A minibinder against ribulose-phosphate 3-epimerase

The site on ribulose-phosphate 3-epimerase from Mycoplasmatota posed a problem of mixed chemistry. Aromatic and aliphatic side chains, many on loops, lay among amides and charged groups, so a partner had to cover nonpolar surface while accommodating polar neighbors. All structures here were modeled, and every verdict on binding was a prediction drawn from them, not a measurement.

Target sequence: MKYSQSLCALNLFKAEAQIDQLVHDGLEYIHLDLVDYHYAPSFGLNFQTIDYIINKYPELNYDIHAMVDDIEIYLPQIHKMKIQRVSFPMDKADVNLLNKLKKLYQPIQFGIMIEAHNLVDPELINACDFVVLMTIDKIGGTGVKLNPTLLDKVAQIRESKPQMMIISDGGLRVENAHLFKQVNVNVAVGGSIILNYPHEKYENFMDYWNNEVDLERD

Starting binder, 63 residues: GRARLEELIEELADLDDAGATREELEAVGEDFKAEYDEWVAEEGEPPRFNFILHAAEYVIANR

Backbone model:
Amino acid sequence: MKYSQSLCALNLFKAEAQIDQLVHDGLEYIHLDLVDYHYAPSFGLNFQTIDYIINKYPELNYDIHAMVDDIEIYLPQIHKMKIQRVSFPMDKADVNLLNKLKKLYQPIQFGIMIEAHNLVDPELINACDFVVLMTIDKIGGTGVKLNPTLLDKVAQIRESKPQMMIISDGGLRVENAHLFKQVNVNVAVGGSIILNYPHEKYENFMDYWNNEVDLERD
Amino acid sequence: GRARLEELIEELADLDDAGATREELEAVGEDFKAEYDEWVAEEGEPPRFNFILHAAEYVIANR
């Protein structure tokens, strides 16, 4: 299970120093939140902030988590960036739209955000390149606790597409990281966990992640 | 100049770590924007300081 750092969870005024250290220590993934205030009662990162990070760290894997009403408004600008993955709300998606976007915006991979209220839909799953699974009850806030019952959706998603790439978002902490690993989430998005890992036992956060959470590295 | 911009970035970082109020962040953010606007008028738009300006807008808007 790979670790992805939420950019908006960092202290952005010193984010370069934090990202430099994480990259040196083995970080591979950054998760970028784009929020339209009409969709959620918060403001997301702007394109200037996103573009600066992507151009500074071009070797990292980026996904844009677009919590927006109409993803097509943003895609022309996103397509100019070196973005691997774009997800948008399941409530705003259908099979025809997913197929259209995959054709028009290559090589971007397209997925849906499955929220707590969403039921797993096999037709939508089969049309997706990946899924962002929300593991918290409400989006648009910080510090929300994991709802572990939402992890049951991993198995439901893989009934439709056994090799589906699943990115989990919300509630990841030191005390619960094993729950994400047990259900075989591919990429777990974290925020403040980088401040709270057992510093006495590990040299850095990526050392903790690779040797405690991701046991395949022995 | 550059030295003043760097000082204001450190102050913003410290305020954000401390969980400062929107008003406290706005006060320093306004000083940063004023210094940044003078810099841009003379030196062009530096990508790092542009990133910090937009970061401050984001942080303040969500505080």
């Amino acid at each position: 299970m790979k670790y992805s750092q939420s950019l908006c969870a960092l202290n952005l005024f010193k984010a370069e120093a934090q990202i430099d250290q994480l990259v040196h220590d083995g970080l591979e993934y950054i998760h970028l939140d784009l929020v339209d205030y009409h969709y959620a009662p918060s403001f997301g990162l702007n394109f200037q902030t996103i573009d600066y990070i992507i151009n500074k760290y071009p070797e990292l894997n980026y996904d844009i988590h677009a919590m927006v009403d109409d993803i097509e408004i943003y895609l022309p600008q996103i397509h100019k960036m070196k973005i691997q993955r774009v997800s948008f709300p399941m409530d705003k998606a259908d099979v025809n739209l997913l197929n259209k976007l995959k054709k028009l915006y290559q090589p971007i991979q397209f997925g849906i955000m499955i929220e707590a209220h969403n039921l797993v839909d096999p037709e939508l799953i089969n049309a997706c390149d990946f899924v962002v699974l929300m593991t918290i009850d409400k989006i648009g806030g910080t510090g929300v606790k994991l709802n572990p019952t939402l992890l049951d959706k991993v198995a439901q998603i893989r009934e439709s597409k056994p090799q589906m790439m699943i990115i989990s978002d919300g509630g990841l902490r030191v005390e619960n990281a094993h729950l994400f690993k047990q259900v075989n989430v591919n990429v777990a998005v974290g925020g403040s966990i980088i401040l709270n890992y057992p510093h006495e036992k590990y040299e850095n956060f990526m050392d903790y992640w690779n040797n405690e959470v991701d046991l395949e590295r022995d | 100049g550059r030295a003043r911009l760097e000082e204001l970035i450190e102050e913003l970082a410290d305020l954000d770590d401390a969980g400062a109020t929107r008003e406290e962040l706005e006060a320093v953010g306004e000083d940063f924007k004023a210094e940044y606007d003078e810099w841009v008028a003379e030196e062009g738009e530096p990508p790092r300081f542009n990133f910090i300006l937009h970061a401050a807008e984001y942080v303040i808007a969500n505080r």

The binder's first and third helices met around target Phe13, and the third also reached the target loop bearing Phe43 and the helix bearing Tyr52. Each mutant was compared with its parent, the best design up to that point.

1. Binder Phe51, which lay in the third helix against target Thr49, Tyr52 and Ile53, was changed to His. Predicted binding was much weaker, and the mutant could not be placed reliably on the target. The smaller, more polar imidazole was probably a poor match for this largely nonpolar patch.

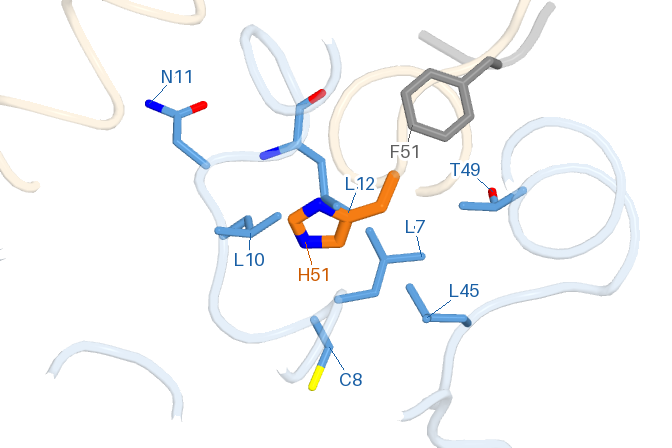
Phe51 to His, overlaid on the parent's pose, with the old side chain gray, the new one orange and target residues, including Leu12, Leu45 and Thr49, blue. The close-ups each come from a single predicted structure, whose polar contacts are dashed; only those that persist from model to model count as bonds in the text.

2. His54 in the binder's third helix, which hydrogen-bonded to target Asn46 and touched Gln48, became Asn. The change was predicted to diminish binding greatly. The amide still touched target Asn46 but bonded to Gln48, and the binder shifted. That movement may have mattered more than the loss of the ring itself.

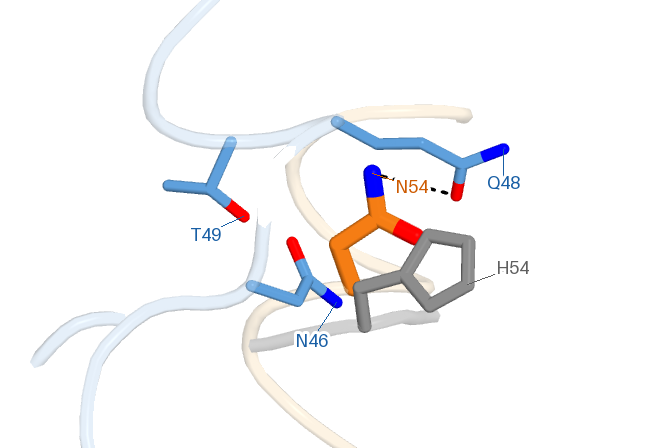
His54 to Asn, with target Asn46, Gln48 and Thr49.

3. Tyr replaced binder Phe51, the ring resting on target Thr49, Tyr52 and Ile53. Predicted binding was far weaker. In an altered pose, Tyr51 bonded to the backbone of target Leu12 and left Tyr52 and Ile53, while binder Tyr58 lost target Gly44 and Leu45. As with His, added polarity seemed ill suited to this position.

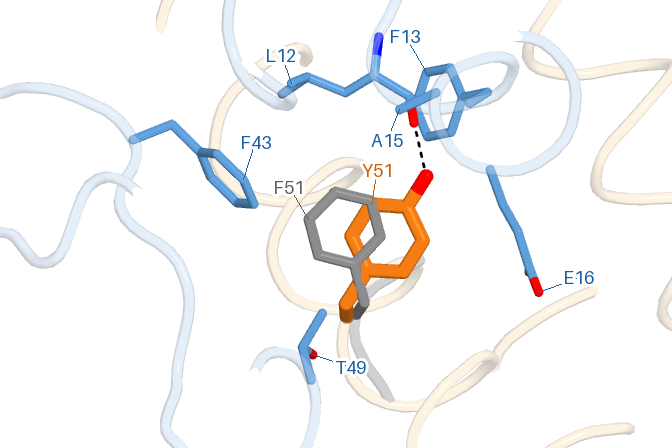
Phe51 to Tyr, with the parent overlaid on the new pose, near target Leu12, Phe13 and Thr49.

4. Binder Tyr58, which reached from the third helix to target Cys8, Leu12, Phe43, Gly44 and Leu45, was changed to Trp. This was predicted to diminish binding sharply. No dependable bound arrangement emerged, perhaps because the indole was too bulky for the space among these residues.

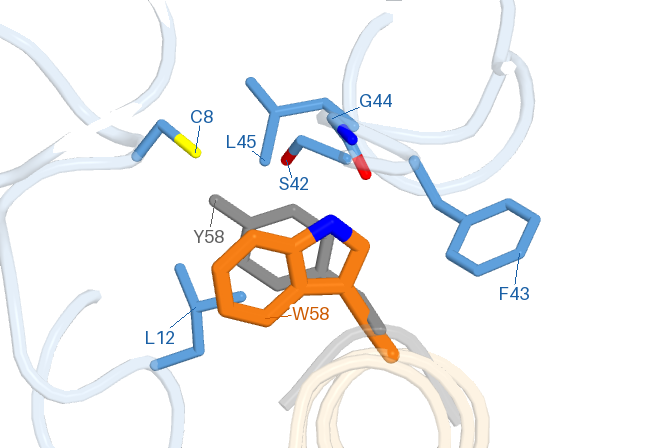
Tyr58 to Trp, among target Cys8, Leu12, Phe43 and Leu45.

5. In the binder's first helix, Leu12, a neighbor of target Phe13, became Ala. The mutant had much weaker predicted binding and no well-defined position on the target. A methyl group probably could not replace leucine in covering the aromatic ring or in supporting the binder's own helices.

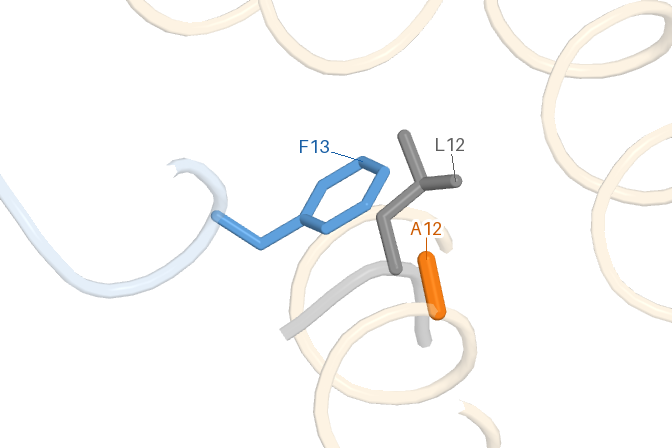
Binder Leu12 to Ala, beside target Phe13.

6. Two changes were made in the binder's third helix, Ala55 to Glu and Asn62 to Ala. Ala55 had touched target Leu12 and Phe13, and Asn62 had bonded to the backbone of target Phe43. Predicted binding was far weaker, and the geometry of the complex became uncertain. Burial of a charge, loss of the hydrogen bond or both could have been responsible.

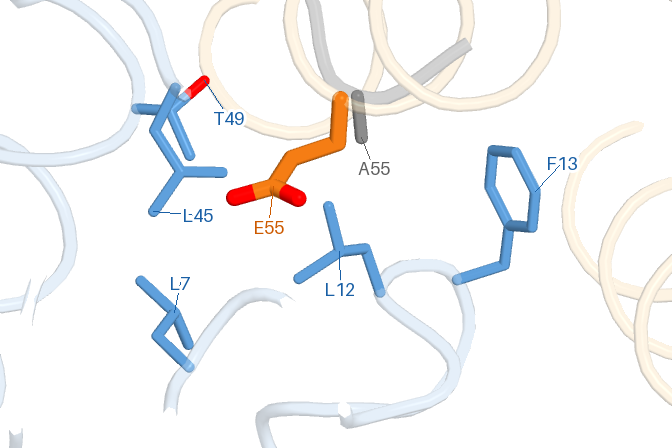
Ala55 to Glu, overlaid on the parent's pose, near target Leu12, Phe13 and Leu45.

7. Binder Glu30 was changed to Asp, and Val59 to Thr. Glu30, in the second helix, had no lasting target contact, whereas Val59 touched target Phe13. The pair was predicted to boost binding, and this mutant became the parent. Thr59, similar in shape to valine, kept the contact, and Asp30 stayed off the interface. The contacts did not explain the gain, and neither change could be credited alone.

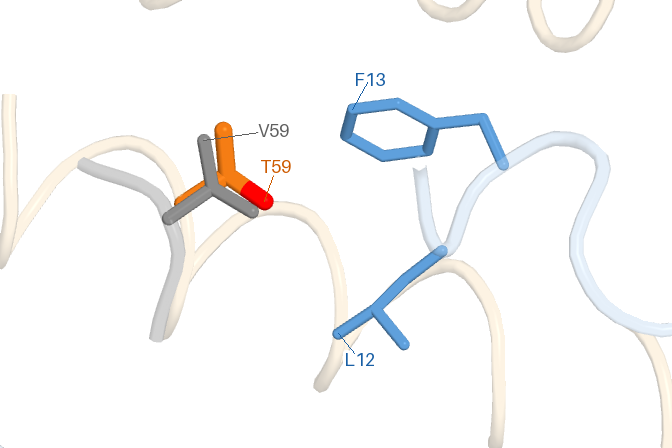
Val59 to Thr, with target Leu12 and Phe13.

8. Tyr replaced both binder Arg48, which formed a salt bridge with target Glu16, and binder His54, which touched target Asn46 and Gln48. Predicted binding was weaker. Tyr48 lay against target Glu16 and Tyr52, and Tyr54 bonded to the target backbone at Gly44 and Asn46. These contacts may not have repaid the lost charge pair, although the two effects were not separated.

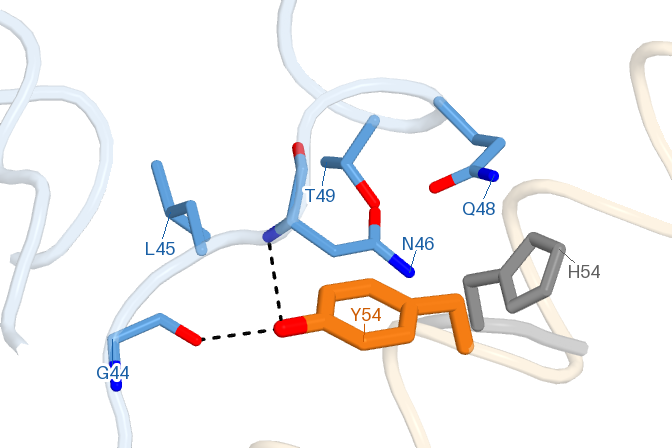
His54 to Tyr, near target Gly44, Leu45, Asn46 and Thr49.

9. Gly19, in a binder loop with no persistent target contact, became Gln. The change was predicted to diminish binding severely. Gln19 also stayed clear of the target, yet packing was lost between binder Arg48 and target Glu16 and between binder Tyr58 and target Leu45. Glycine permits unusual backbone angles, which this loop may have needed to align the helices.

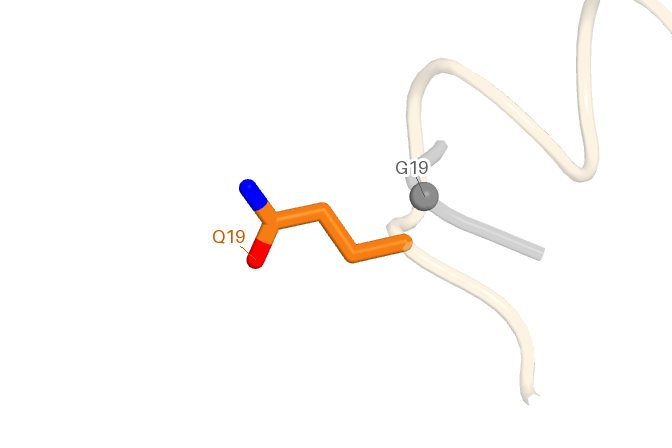
Gly19 to Gln, with no target residue near enough to draw.

10. Binder His54, still bonded to target Asn46 and touching Gln48, was changed to Asn in the parent carrying Asp30 and Thr59. Predicted binding was about the same, and the parent was retained. Asn54 bonded to both target amides, and binder Arg48 gained contact with target Tyr52. The contrast with mutant 2 suggested that the cost of this change depended on the surrounding sequence and pose.

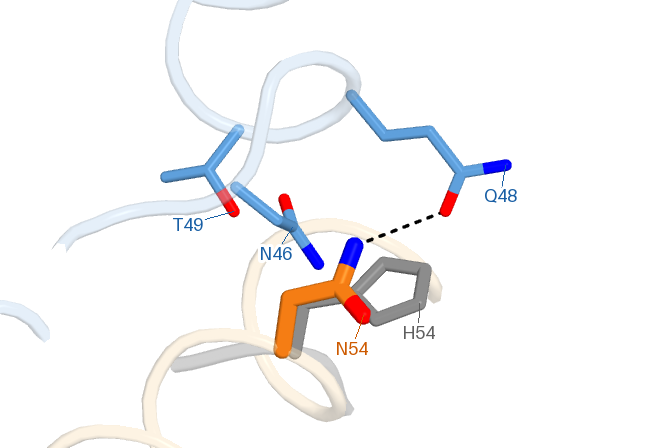
His54 to Asn, beside target Asn46, Gln48 and Thr49.

11. Binder Pro46, a loop residue just before the third helix with no regular target contact, became Asn. Predicted binding was stronger, and the change was carried forward. The new residue made no stable contact either, so the benefit was presumably indirect, perhaps a more pliable loop that let the helix settle.

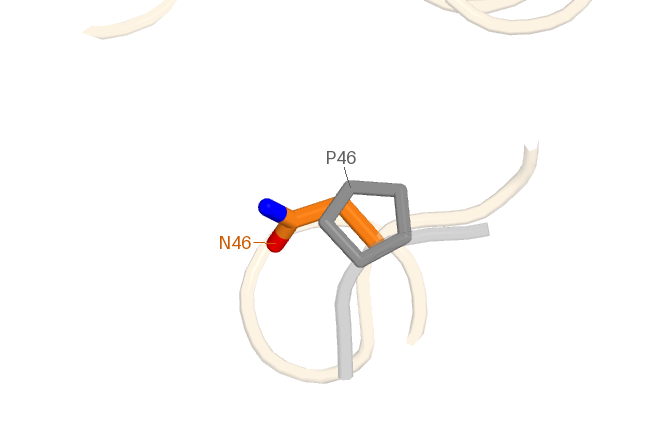
Binder Pro46 to Asn, with no target residue within drawing range.

12. Met replaced Ala13 in the binder's first helix, where alanine touched target Phe13 and Lys14 and bonded through its backbone to target Asn11. This was predicted to diminish binding greatly. Met13 kept the packing but lost the hydrogen bond, while binder Asp16 gained one to Asn11. The longer side chain may have hindered close approach of the backbone.

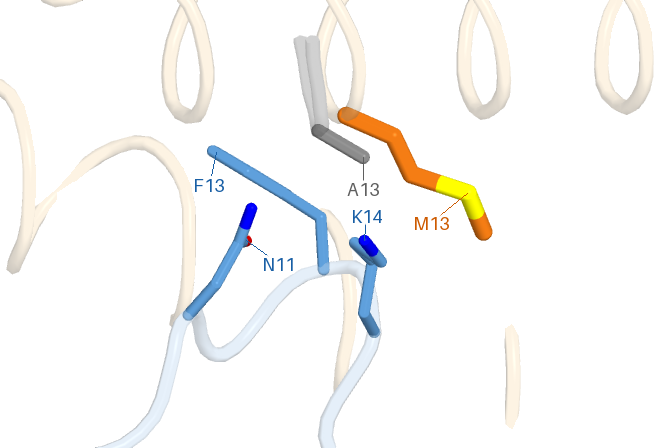
Ala13 to Met, with target Asn11, Phe13 and Lys14.

13. Binder Asp17 became Glu, and Tyr58 became Arg. Asp17 had bonded to target Asn11 and paired with Lys14, while Tyr58 had spanned target Cys8, Leu12 and the Phe43 loop. Together they gave weaker predicted binding. Glu17 kept only the salt bridge, and Arg58 touched Cys8 and bonded to the Phe43 backbone but gave up the other packing. Lost nonpolar contact and the missing Asn11 bond were both plausible causes.

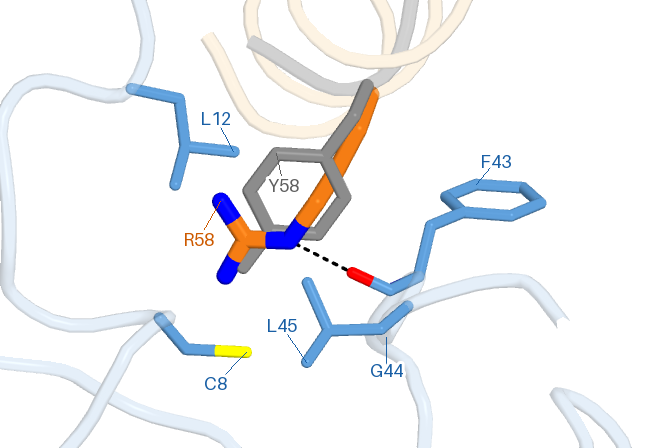
Tyr58 to Arg, among target Cys8, Leu12, Phe43 and Leu45.

14. Binder Leu12 was changed to Ile, and Asp16 to His. Both had touched target Phe13, and Asp16 also met target Asn11. The combination was predicted to diminish binding. The new residues kept the same partners, leaving the loss unexplained by contacts. Isoleucine's lower helix preference or removal of the negative charge might have contributed.

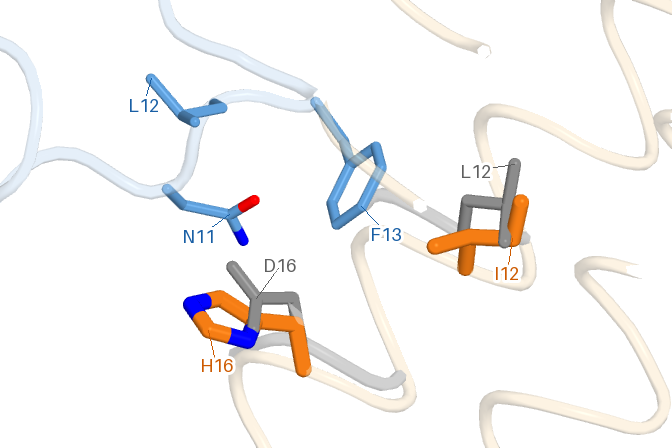
Binder Leu12 to Ile and Asp16 to His, with target Asn11, Leu12 and Phe13.

15. Leu replaced binder Tyr58, which contacted target Cys8, Leu12, Phe43, Gly44 and Leu45. Predicted binding was essentially unchanged, and Tyr was kept. Leu58 held the last three contacts, while binder His54, by then bonded to target Gln48, switched to the backbone of target Asn46. A moderately sized nonpolar group against this loop apparently sufficed.

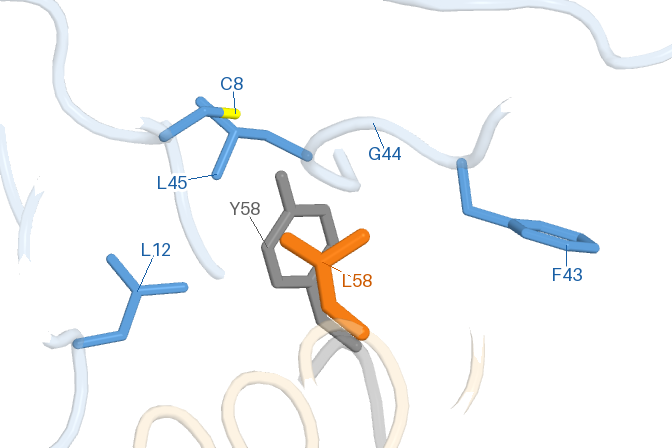
Tyr58 to Leu, near target Phe43, Gly44 and Leu45.

16. Binder Ala61, which touched target Phe43 from the end of the third helix, became Gln. The change was predicted neither to boost nor to diminish binding appreciably, and was not retained. Gln61 met the same ring and nothing more, so its amide probably remained in solvent.

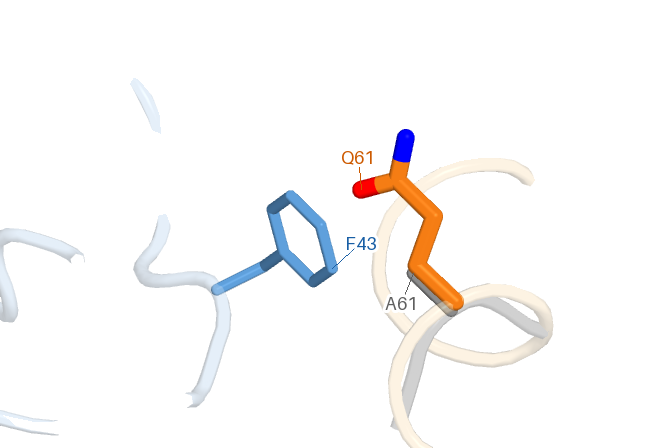
Ala61 to Gln, beside target Phe43.

17. Binder Ala13 was changed to Pro, and Ala56 to Asn. Both had touched target Phe13, and Ala13 also met target Lys14 and bonded to Asn11. Predicted binding was much weaker. Both new residues reached Phe13, but binder Ile52 no longer did, and binder positions 13 and 17 lost their bonds to Asn11 as Asp16 gained one. Proline may have distorted the helix, or the amide may have disturbed packing around the ring.

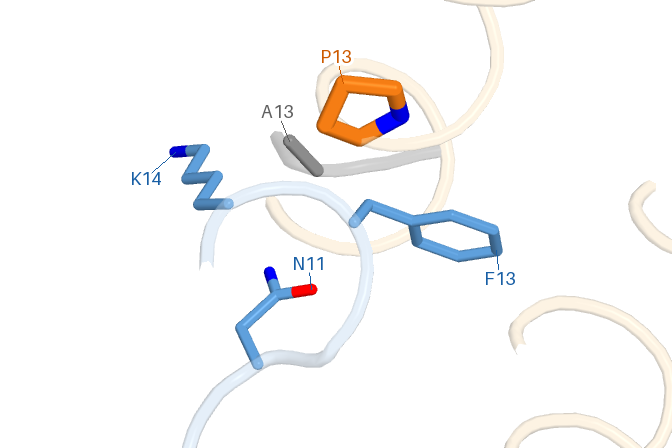
Ala13 to Pro, with target Asn11, Phe13 and Lys14.

18. Ile replaced binder Ala61 next to target Phe43. Predicted binding stayed about level, and the parent stood. Like Gln, Ile61 touched only Phe43, suggesting a rim position with little preference between polar and nonpolar side chains.

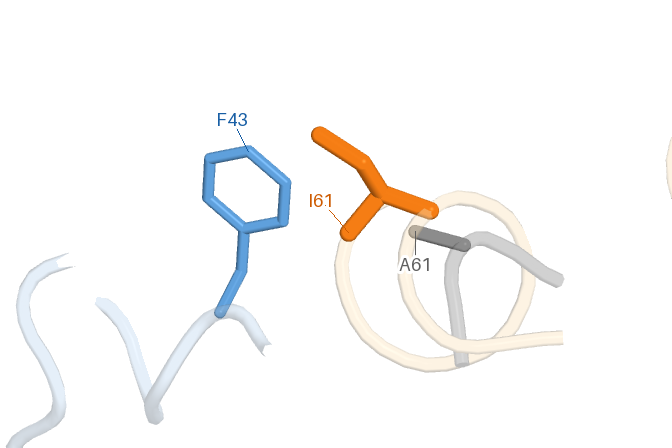
Ala61 to Ile, beside target Phe43.

The best design overall was mutant 11, which combined Glu30 to Asp, Pro46 to Asn and Val59 to Thr. Its interface was modeled with confidence, and its predicted binding was stronger than that of the starting binder.

Final sequence: GRARLEELIEELADLDDAGATREELEAVGDDFKAEYDEWVAEEGENPRFNFILHAAEYTIANR

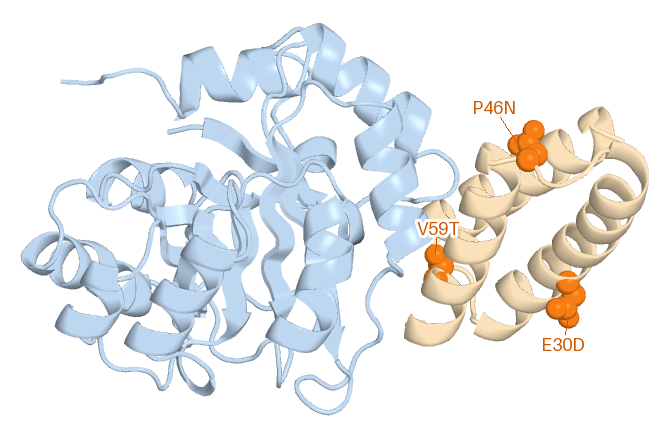
The final complex, with the target pale blue, the binder pale orange and the side chains that differ from the start as orange spheres.

The predictions favored a binder that enclosed target Phe13 with Leu12, Ile52, Thr59 and small residues at 13, 55 and 56. They favored Phe at binder position 51 against target Thr49, Tyr52 and Ile53, and Tyr or Leu at 58 against the target's Phe43 loop. Around these nonpolar contacts, binder Asp17 engaged target Asn11 and Lys14, binder Arg48 paired with target Glu16, and binder Asn62 bonded to the target backbone, although each was changed only alongside another residue. Binder position 61 was permissive, whereas 54 accepted Asn in only one of two backgrounds.

Within the binder, the predictions disfavored added polarity at 51, Trp at 58, truncation at 12, bulk at 13 and Gln in place of Gly19. Paired changes also cast doubt on charges at 55 and 58 and on Pro at 13. The predicted gains came from changes that gave the altered residues no new target partners, suggesting that this site rewarded keeping its central contacts while adjusting the framework that presented them.